# Fitting a minibinder to a CBS domain protein

The surface of this CBS domain-containing protein from Lactobacillaceae mixes oily aromatic rings with charged side chains. A binder has to cover the first kind without cutting the second off from water or a polar partner. All structures and binding effects described here are computed, and none has been checked by experiment.

The target sequence: MFQKSLVIPKSQLTTVTENTTIQEVYDIFNDSKSAHTRTMPILDESGRLFRGNIYKQHVFEHIAKGGDMNLPATAIMRNSTKFIYTTSKFYEVFFAIRDLPFIAVLDENHEFYGIFTHDKLMDLLSQSWSVRSGGVTIAVSTHNAQGDLSKISKIITRYSNIESLLTIQSDNEPLTVLFTLSLQADSEQLTRLIKHLERKKFEVRSIENLNRFK

The starting minibinder, 92 residues long: GKKKDLIFYEYIKKYDVGLYLGLEMETDEDAKDKDKAEAVALVIVDKKKDGKTKENVYKFPYKVNKNDKDDIKKGLKKVLDKALDVIEEALN

Predicted structure:
């Protein structure tokens, strides 16, 4: 699950509007406060709606071609259709940001929330996620239905012994069960188990996704 | 034996795909290269052909130095890119 805490929020960004000229954008990129900035979101006049991104490289290309510096920033913007949501699933994020250094993030009201960087994604994935002695831990969401734990356990035991389990109850969420498994060396069997559980409508999360992204 | 230090897994319902991304490292004190690890992406895709379902398993290992953060990032990106290619191809 992608989380808001991973996003550089709008309040921490230098942005421009659809009324900002390319000359004004150039001046902002050359300001000492913005010396390391290579891109800025372009928002509507209200500052709420995402229009696209303007890149330092494209401003300099425009100058090199002798382009009209009085044109609005939107004349050379890119990636107006490239965004994710604060509620996006991680696989959607992987595909969306794959070939981009940054991507715009919108909230549930389709308003600009901030940006998510490819570097932040790689930092999160490269952090060491310790596997505890005795196996791999997975978090499985139930439907709060009678017999769910029995069904889940029956599926898991086709692939691995269950070394321990712990239930977690959170307000307004289905009961989640943490299973510690003996699949330490078999990534194929773990992947098959996850597919099986998800096909049976039991959502599986890694314990690190729950903790590291808060 | 090997120890998995980084585990990311996801079921992608839209494509019926299991995705694994991890870092696998040797835990044996007698191993020749204690700094050695592998960035690993694994994709399991079920494909229907002639009314039958066939499981296709794709595994992408890439050797990394577990003490070099930049090398780990490079390896994870390489294996993730290969995994995304497989998943995208399964779309078509």
């Amino acid at each position: 699950m992608f989380q808001k805490s991973l996003v550089i929020p709008k309040s921490q960004l230098t942005t421009v509007t659809e009324n900002t000229t390319i000359q004004e954008v150039y001046d902002i990129f050359n300001d000492s406060k913005s010396a390391h900035t290579r891109t800025m979101p372009i928002l509507d006049e209200s500052g709420r709606l995402f229009r696209g991104n303007i890149y330092k490289q494209h401003v300099f290309e425009h100058i090199a071609k002798g382009g009209d510096m009085n044109l609005p920033a939107t004349a050379i913007m890119r990636n107006s259709t490239k965004f994710i949501y604060t509620t996006s699933k991680f696989y959607e994020v992987f595909f969306a940001i794959r070939d981009l250094p940054f991507i715009a993030v919108l909230d549930e009201n389709h308003e600009f929330y901030g940006i998510f960087t490819h570097d932040k994604l790689m930092d999160l994935l490269s952090q060491s996620w310790s596997v505890r002695s005795g196996g791999v831990t997975i978090a499985v969401s139930t439907h709060n239905a009678q017999g769910d734990l029995s069904k889940i356990s029956k599926i898991i035991t086709r692939y691995s012994n269950i070394e321990s389990l712990l239930t977690i109850q959170s307000d307004n969420e289905p009961l989640t069960v943490l299973f510690t498994l003996s699949l330490q060396a078999d990534s194929e069997q773990l992947t098959r188990l996850i597919k099986h559980l998800e096909r049976k409508k039991f959502e599986v999360r890694s314990i690190e996704n729950l903790n590291r992204f808060k | 034996g090997k120890k998995k230090d980084l585990i990311f897994y996801e079921y992608i319902k839209k494509y019926d795909v299991g995705l694994y991304l991890g870092l696998e490292m040797e835990t044996d004190e007698d191993a020749k290269d204690k700094d050695k690890a592998e960035a690993v992406a694994l994709v399991i895709v079920d494909k229907k052909k002639d009314g039958k379902t066939k499981e296709n398993v794709y595994k992408f290992p890439y050797k990394v130095n577990k003490n070099d953060k930049d090398d780990i990032k490079k390896g994870l990106k390489k294996v993730l890119d290969k995994a995304l290619d497989v998943i995208e191809e399964a779309l078509n």

The binder's helix lies against the target's Phe94, Phe95 and Arg98, while its strands reach the target helix bearing Ile194 and Lys195. Each candidate is made from the parent, the best design so far, and compared with it.

## Gly22→Ser + Asp81→Glu

What happens when a strand glycine and a helix aspartate both grow? The candidate ranks far lower. Gly22 has no steady target contact, while Asp81 forms a salt bridge with target Arg98. The altered binder cannot be placed reliably, so its contacts are unknown.

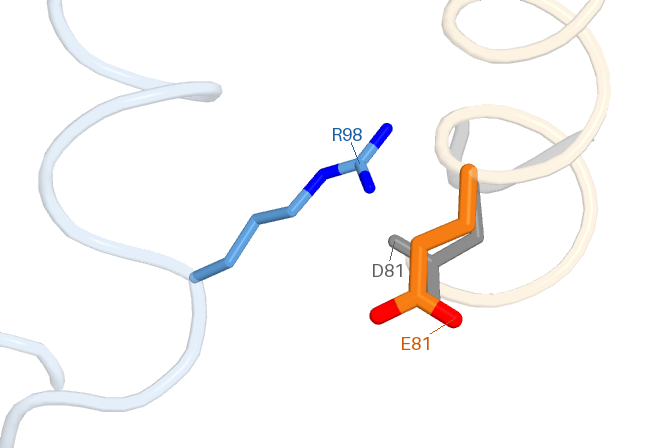
Asp81→Glu beside target Arg98, with the old side chain gray, the new one orange and the target blue. The close-ups each come from a single predicted structure, whose polar contacts are dashed; the text follows the consensus of the predictions, so the two can differ.

## Phe8→Leu + Val79→Ala

How do two smaller hydrophobic residues fare? They score below the parent. Phe8 rests against the target's Phe90 and Phe94, whereas Val79 has no lasting partner there. Leucine may fill that aromatic patch less well, but no dependable complex emerges to show it.

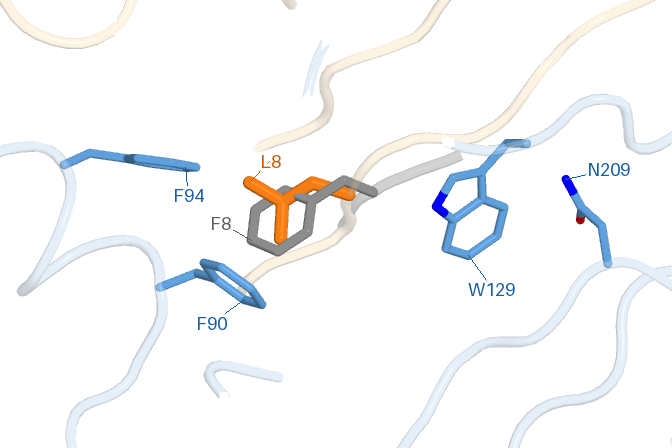
Phe8→Leu near target Phe90 and Phe94.

## Asp81→Glu

What does the longer acid do alone? It is predicted to be deleterious, and the binding geometry becomes uncertain. Glutamate keeps the charge, so the pairing with target Arg98 may depend on aspartate's shorter reach. The steeper fall when Gly22→Ser accompanies it suggests that serine adds a cost.

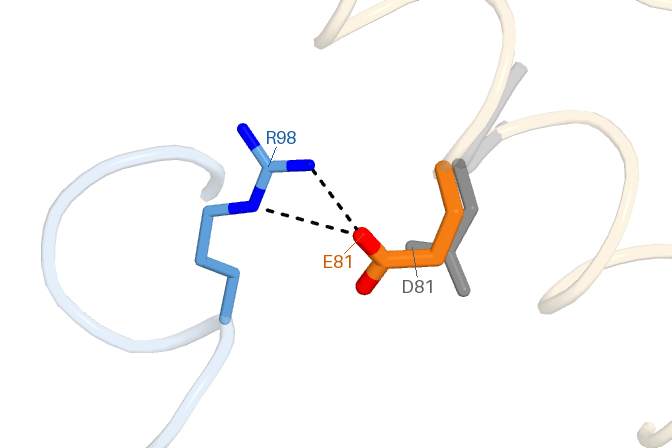
Asp81→Glu with target Arg98.

## Lys3→Tyr + Asp46→Leu

What if two strand residues give up their charges? The pair is predicted to be neutral, and the parent stays. The binder docks differently, with position 3 grazing target Ser128 instead of Val131. Position 46 trades salt bridges to target Lys195 and Arg199 for hydrophobic contact with Ile168, which may compensate.

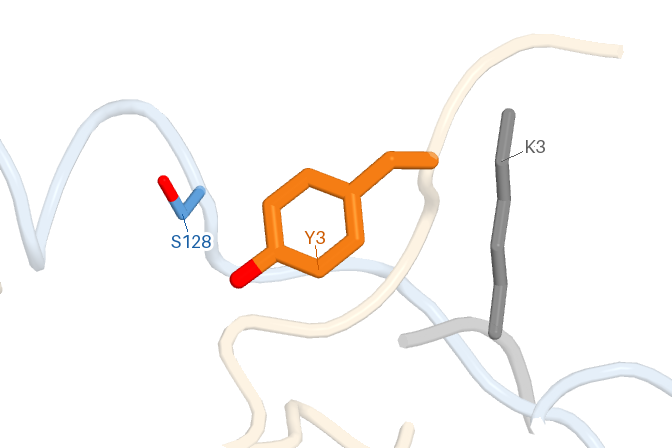
Lys3→Tyr near target Ser128, with the old binder overlaid on the new pose.

## Tyr9→Trp + Glu88→Gln

Do a larger ring and an uncharged amide alter the ranking? It stays about level, and neither is kept. Trp9 still meets target Ile194 and residues 204 to 206, but lacks tyrosine's hydrogen bonds to the target backbone. Position 88 exchanges its salt bridge with target Arg98 for contact with Phe95.

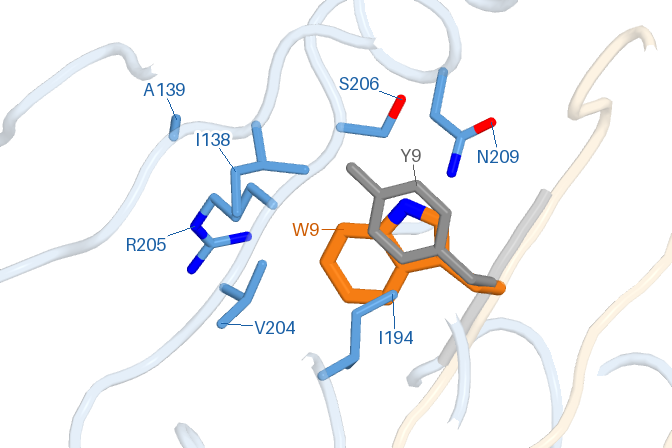
Tyr9→Trp among target Ile194, Val204, Arg205 and Ser206.

## Tyr9→Phe + Lys59→Arg

What follows from removing a hydroxyl and swapping one base for another? The candidate scores alongside the parent, which is retained. The binder shifts, and neither new residue holds a steady target contact. Lys59 only brushes target Ser187, but Tyr9 is well engaged, so the contacts leave the tie unexplained.

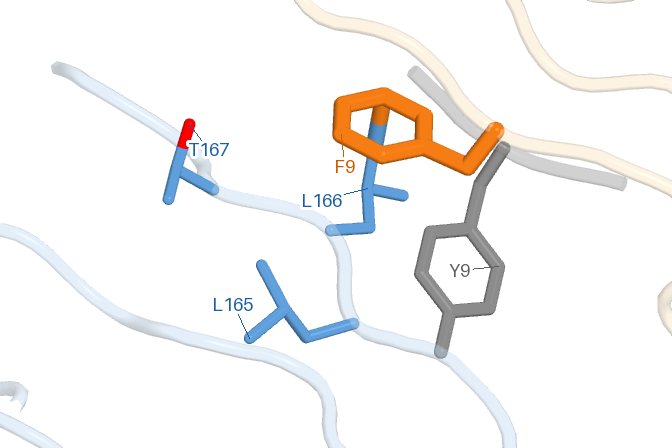
Tyr9→Phe with target Leu165, Leu166 and Thr167, the old binder superimposed on the new pose.

## Asp5→Ser + Leu80→Met

How does a small polar residue fare together with a flexible oily one? The prediction is essentially unchanged, so both are left behind. Asp5 hydrogen-bonds to target Ser128, while Ser5 bonds to the backbone of target Ser130 and touches Trp129. Met80 covers target Phe94 as leucine does, suggesting an even exchange.

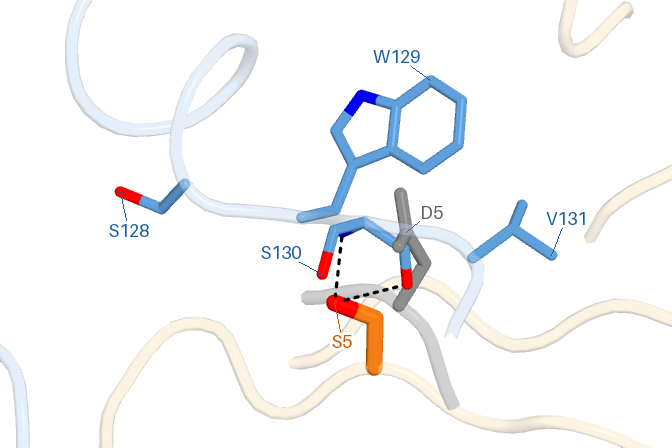
Asp5→Ser beside target Ser128, Trp129 and Ser130.

## Glu88→Val

What does valine do at this helix position? It makes a poorer predicted binder, with no clear docking arrangement. Valine cannot replace the salt bridge to target Arg98, yet uncharged glutamine is tolerated alongside Trp9. The trouble may therefore be valine's short, branched shape, which suits helices poorly.

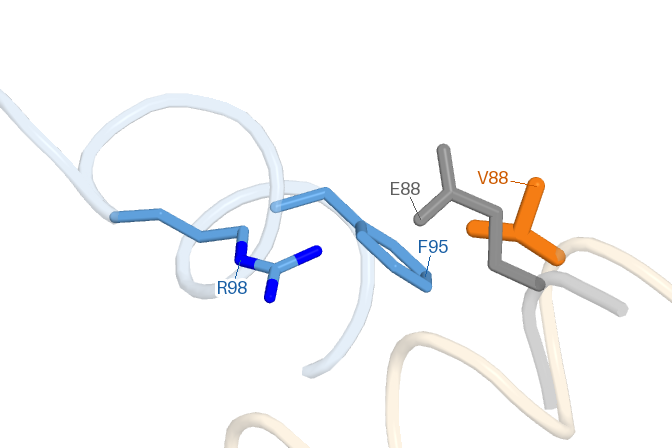
Glu88→Val near target Phe95 and Arg98.

## Phe8→Leu + Asp16→Lys

What if leucine at position 8 accompanies a charge reversal in a loop? The candidate comes out behind in the prediction, without a trustworthy complex. Asp16 pairs with target Arg199, which lysine could repel. Both candidates carrying Leu8 lose ground, hinting that the ring matters, though neither isolates it.

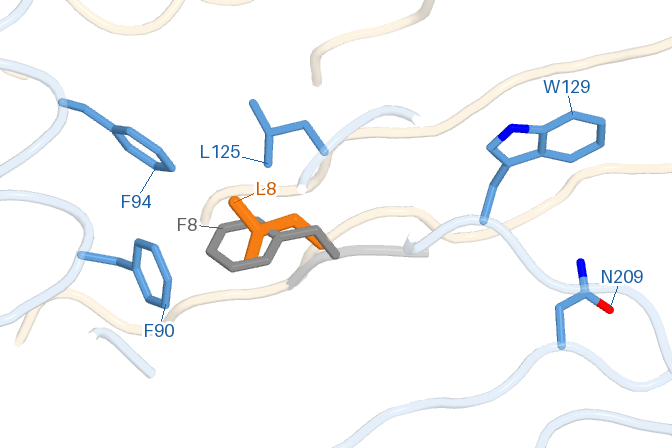
Phe8→Leu with target Phe90, Phe94 and Leu125.

## Leu19→Trp + Lys77→Asn

How do a bulkier strand residue and a shorter helix residue fare? The candidate ranks higher and becomes the parent. Leu19 touches target Phe94, whereas Trp19 lies against target Tyr91, and in the shifted complex the binder's Leu21 takes up Phe94. Asn77 keeps lysine's contact with target Met122 and turns a simple contact with His118 into a hydrogen bond. Aromatic packing, the polar bond or both could account for the gain.

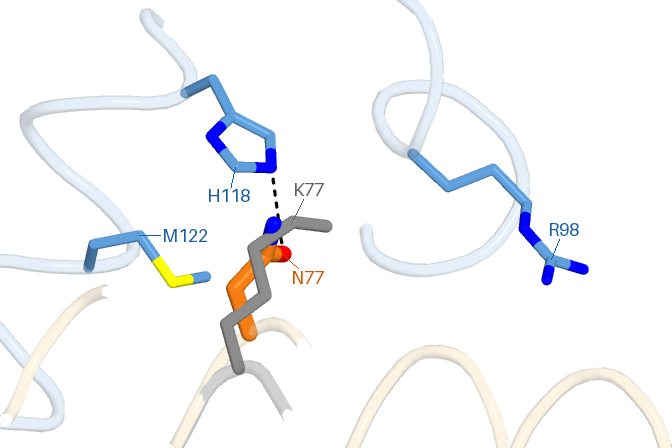
Lys77→Asn beside target Arg98, His118 and Met122.

## Ile7→Trp + Asp46→Glu

What comes of enlarging two strand residues? The result scores far below the new parent. Ile7 nestles against target Leu125 and Trp129, but Trp7 merely skims Leu166 as the binder moves. Glu46 lacks aspartate's salt bridge to target Lys195. The indole may be too bulky for isoleucine's place, although either change could be responsible.

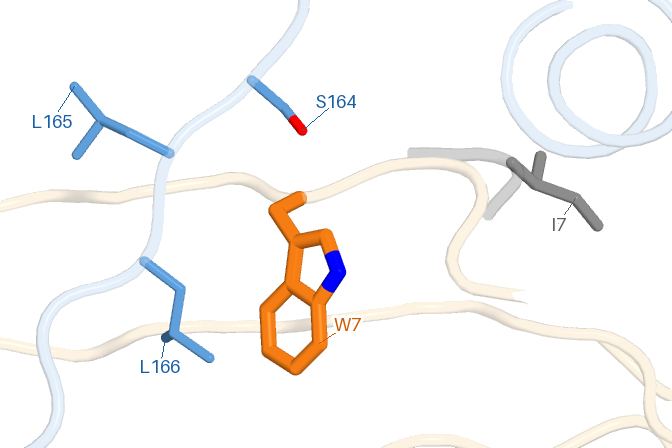
Ile7→Trp near target Leu166, with the old binder overlaid on the new pose.

## Leu6→Asp

What does a charge do at a lightly engaged position? It is predicted to be strongly deleterious, leaving the binder's placement unresolved. Leu6 only grazes target Ser187, Leu190 and Asn209, which hardly explains the drop. Aspartate may disturb the strand or be costly to shield from water.

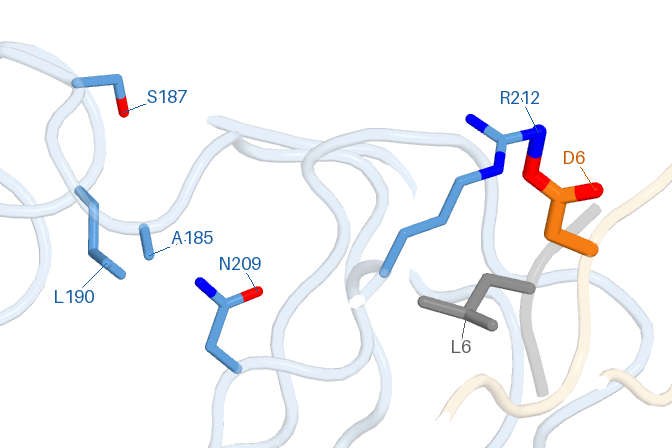
Leu6→Asp near target Ser187, Leu190 and Asn209.

## Ile7→Phe + Asn77→Ile

What about a ring on the strand and an oily residue on the helix? This candidate ranks far lower and yields no reliable complex. Isoleucine cannot reproduce the side-chain hydrogen bonding of Asn77, the partner of target His118. Phenylalanine may also crowd target Leu125 and Trp129.

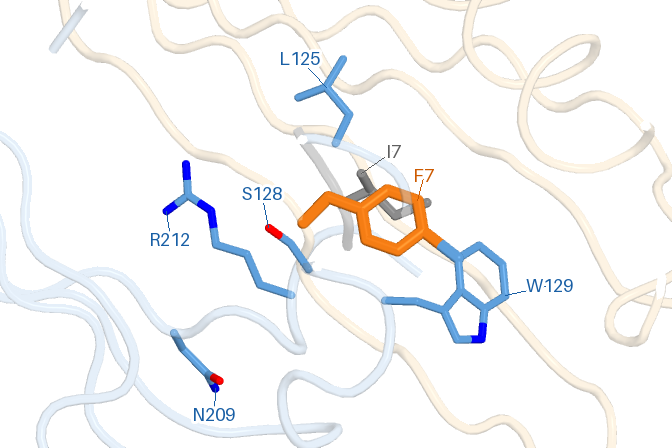
Ile7→Phe among target Leu125, Ser128 and Trp129.

## Tyr15→Gly

What happens when a loop loses an aromatic side chain? The candidate comes out far ahead in the prediction and becomes the parent. Neither residue steadily touches the target, so the effect seems indirect, perhaps because glycine lets the loop bend more freely. The backbone of binder Tyr9 gains a hydrogen bond to target Asn209, binder Glu10 settles against target Tyr91, and binder Asp81 no longer sits near the like charge of target Asp99.

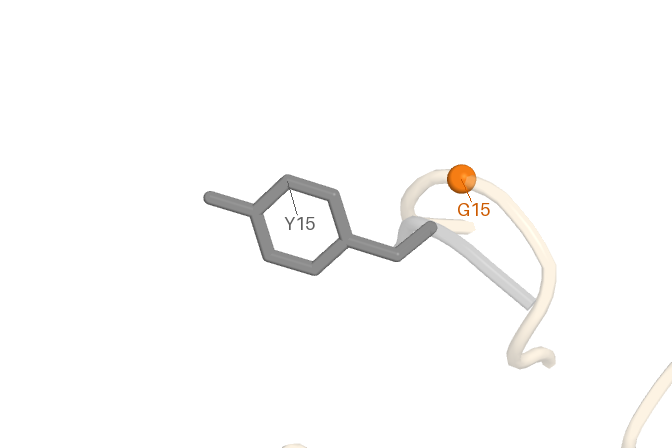
Tyr15→Gly, with no target residue close enough to draw.

## Ile12→Val + Leu21→Trp

How does shrinking one hydrophobic residue while enlarging another work out? It gives a much poorer predicted binder. Val12 still touches target Tyr91, and Trp21 reaches that ring as well as Phe94. However, the binder shifts and its Tyr9 loses target Ser187, Leu190 and Thr191, which may outweigh the added packing.

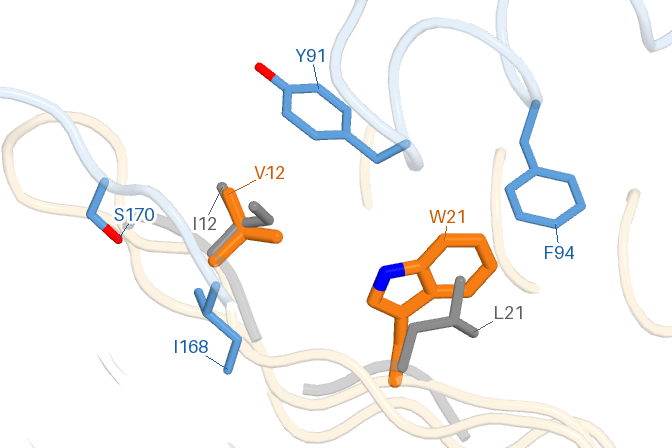
Ile12→Val + Leu21→Trp near target Tyr91 and Phe94, the old binder superimposed on the new pose.

## Glu10→Leu + Ile44→Val

What if an acid turns oily and an isoleucine is trimmed? The pair scores far below the parent. Leu10 touches target Tyr91, Phe94 and Ile168 but gives up glutamate's hydrogen bond to the Tyr91 backbone. Position 44 and binder Tyr9 both lose target Thr191 as the complex rearranges. The extra hydrophobic contact apparently fails to repay these losses.

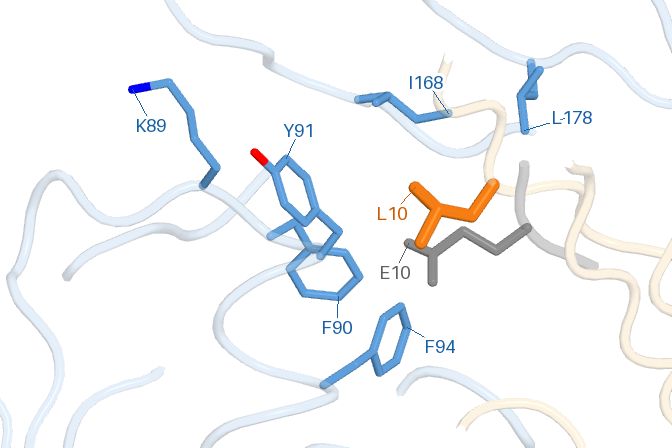
Glu10→Leu among target Tyr91, Phe94 and Ile168.

## Tyr11→Ile + Lys73→His

What results from removing a strand ring and adding one to the helix? The candidate falls far behind in the prediction. Tyr11 touches target Ile194 and hydrogen-bonds to Glu198, while Ile11 ends up at target Tyr91 and Phe94 in a shifted complex. His73 replaces a salt bridge to target Asp123 with a hydrogen bond. Either original pairing may help align the binder.

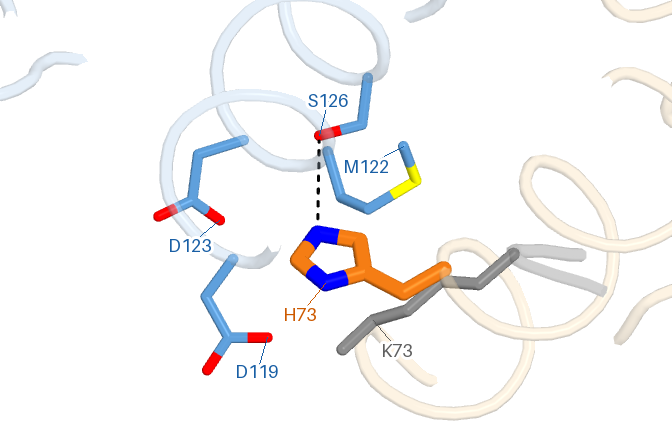
Lys73→His beside target Met122 and Asp123.

## Leu84→Ala

What does shortening a helix leucine do? The candidate ranks far lower. Ala84 keeps the same target neighbors, Phe94, Phe95 and Arg98, but the binder's Phe8 and Leu21 both lose Phe94. Leucine's bulk probably holds together a hydrophobic cluster around that ring.

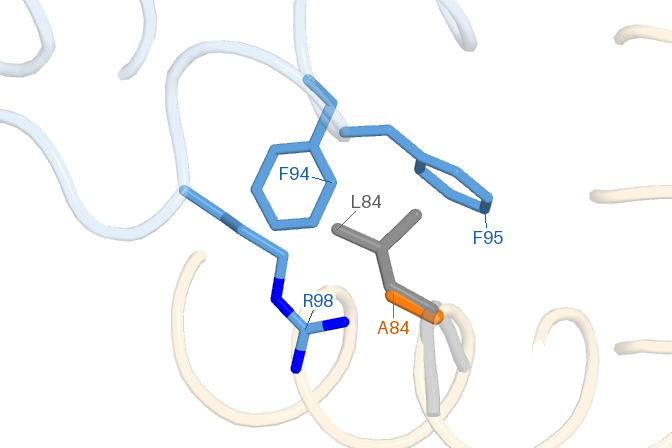
Leu84→Ala against target Phe94, Phe95 and Arg98.

## Tyr15→Gly + Leu19→Trp + Lys77→Asn

The best design carries these three changes and ranks far above the start, with a confidently predicted interface.

Its sequence: GKKKDLIFYEYIKKGDVGWYLGLEMETDEDAKDKDKAEAVALVIVDKKKDGKTKENVYKFPYKVNKNDKDDIKKGLNKVLDKALDVIEEALN

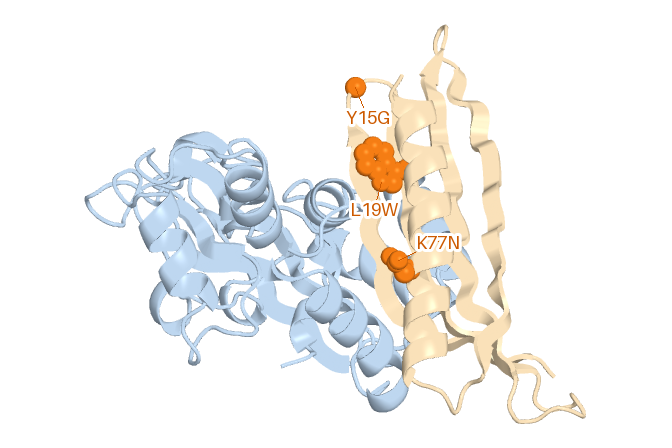
The final complex, with the target pale blue, the binder pale orange and the side chains that differ from the start as orange spheres.

## What this target wants

The predictions favor a hydrophobic center of well-matched sizes. Binder Phe8, Leu21, Leu80 and Leu84 surround target Phe94, with the clearest evidence for leucine at 84. Binder Ile7 meets target Leu125 and Trp129. Tryptophan at 19, against target Tyr91, and asparagine at 77, bonded to target His118, are favored as a pair, and glycine at 15 helps without steady contact of its own.

Around that center, the models favor polar partners: a short acid at 81 for target Arg98, and a long polar side chain at 88. Less certainly, they support Glu10 for the backbone of target Tyr91, Tyr11 for target Glu198 and Lys73 for target Asp123. Position 9 tolerates other aromatic rings, at least in the starting design.

The predictions argue against aspartate at 6, glutamate at 81, alanine at 84 and valine at 88. Aromatic rings at 7, leucine at 8 and tryptophan at 21 also look unfavorable, although each appears only alongside another change.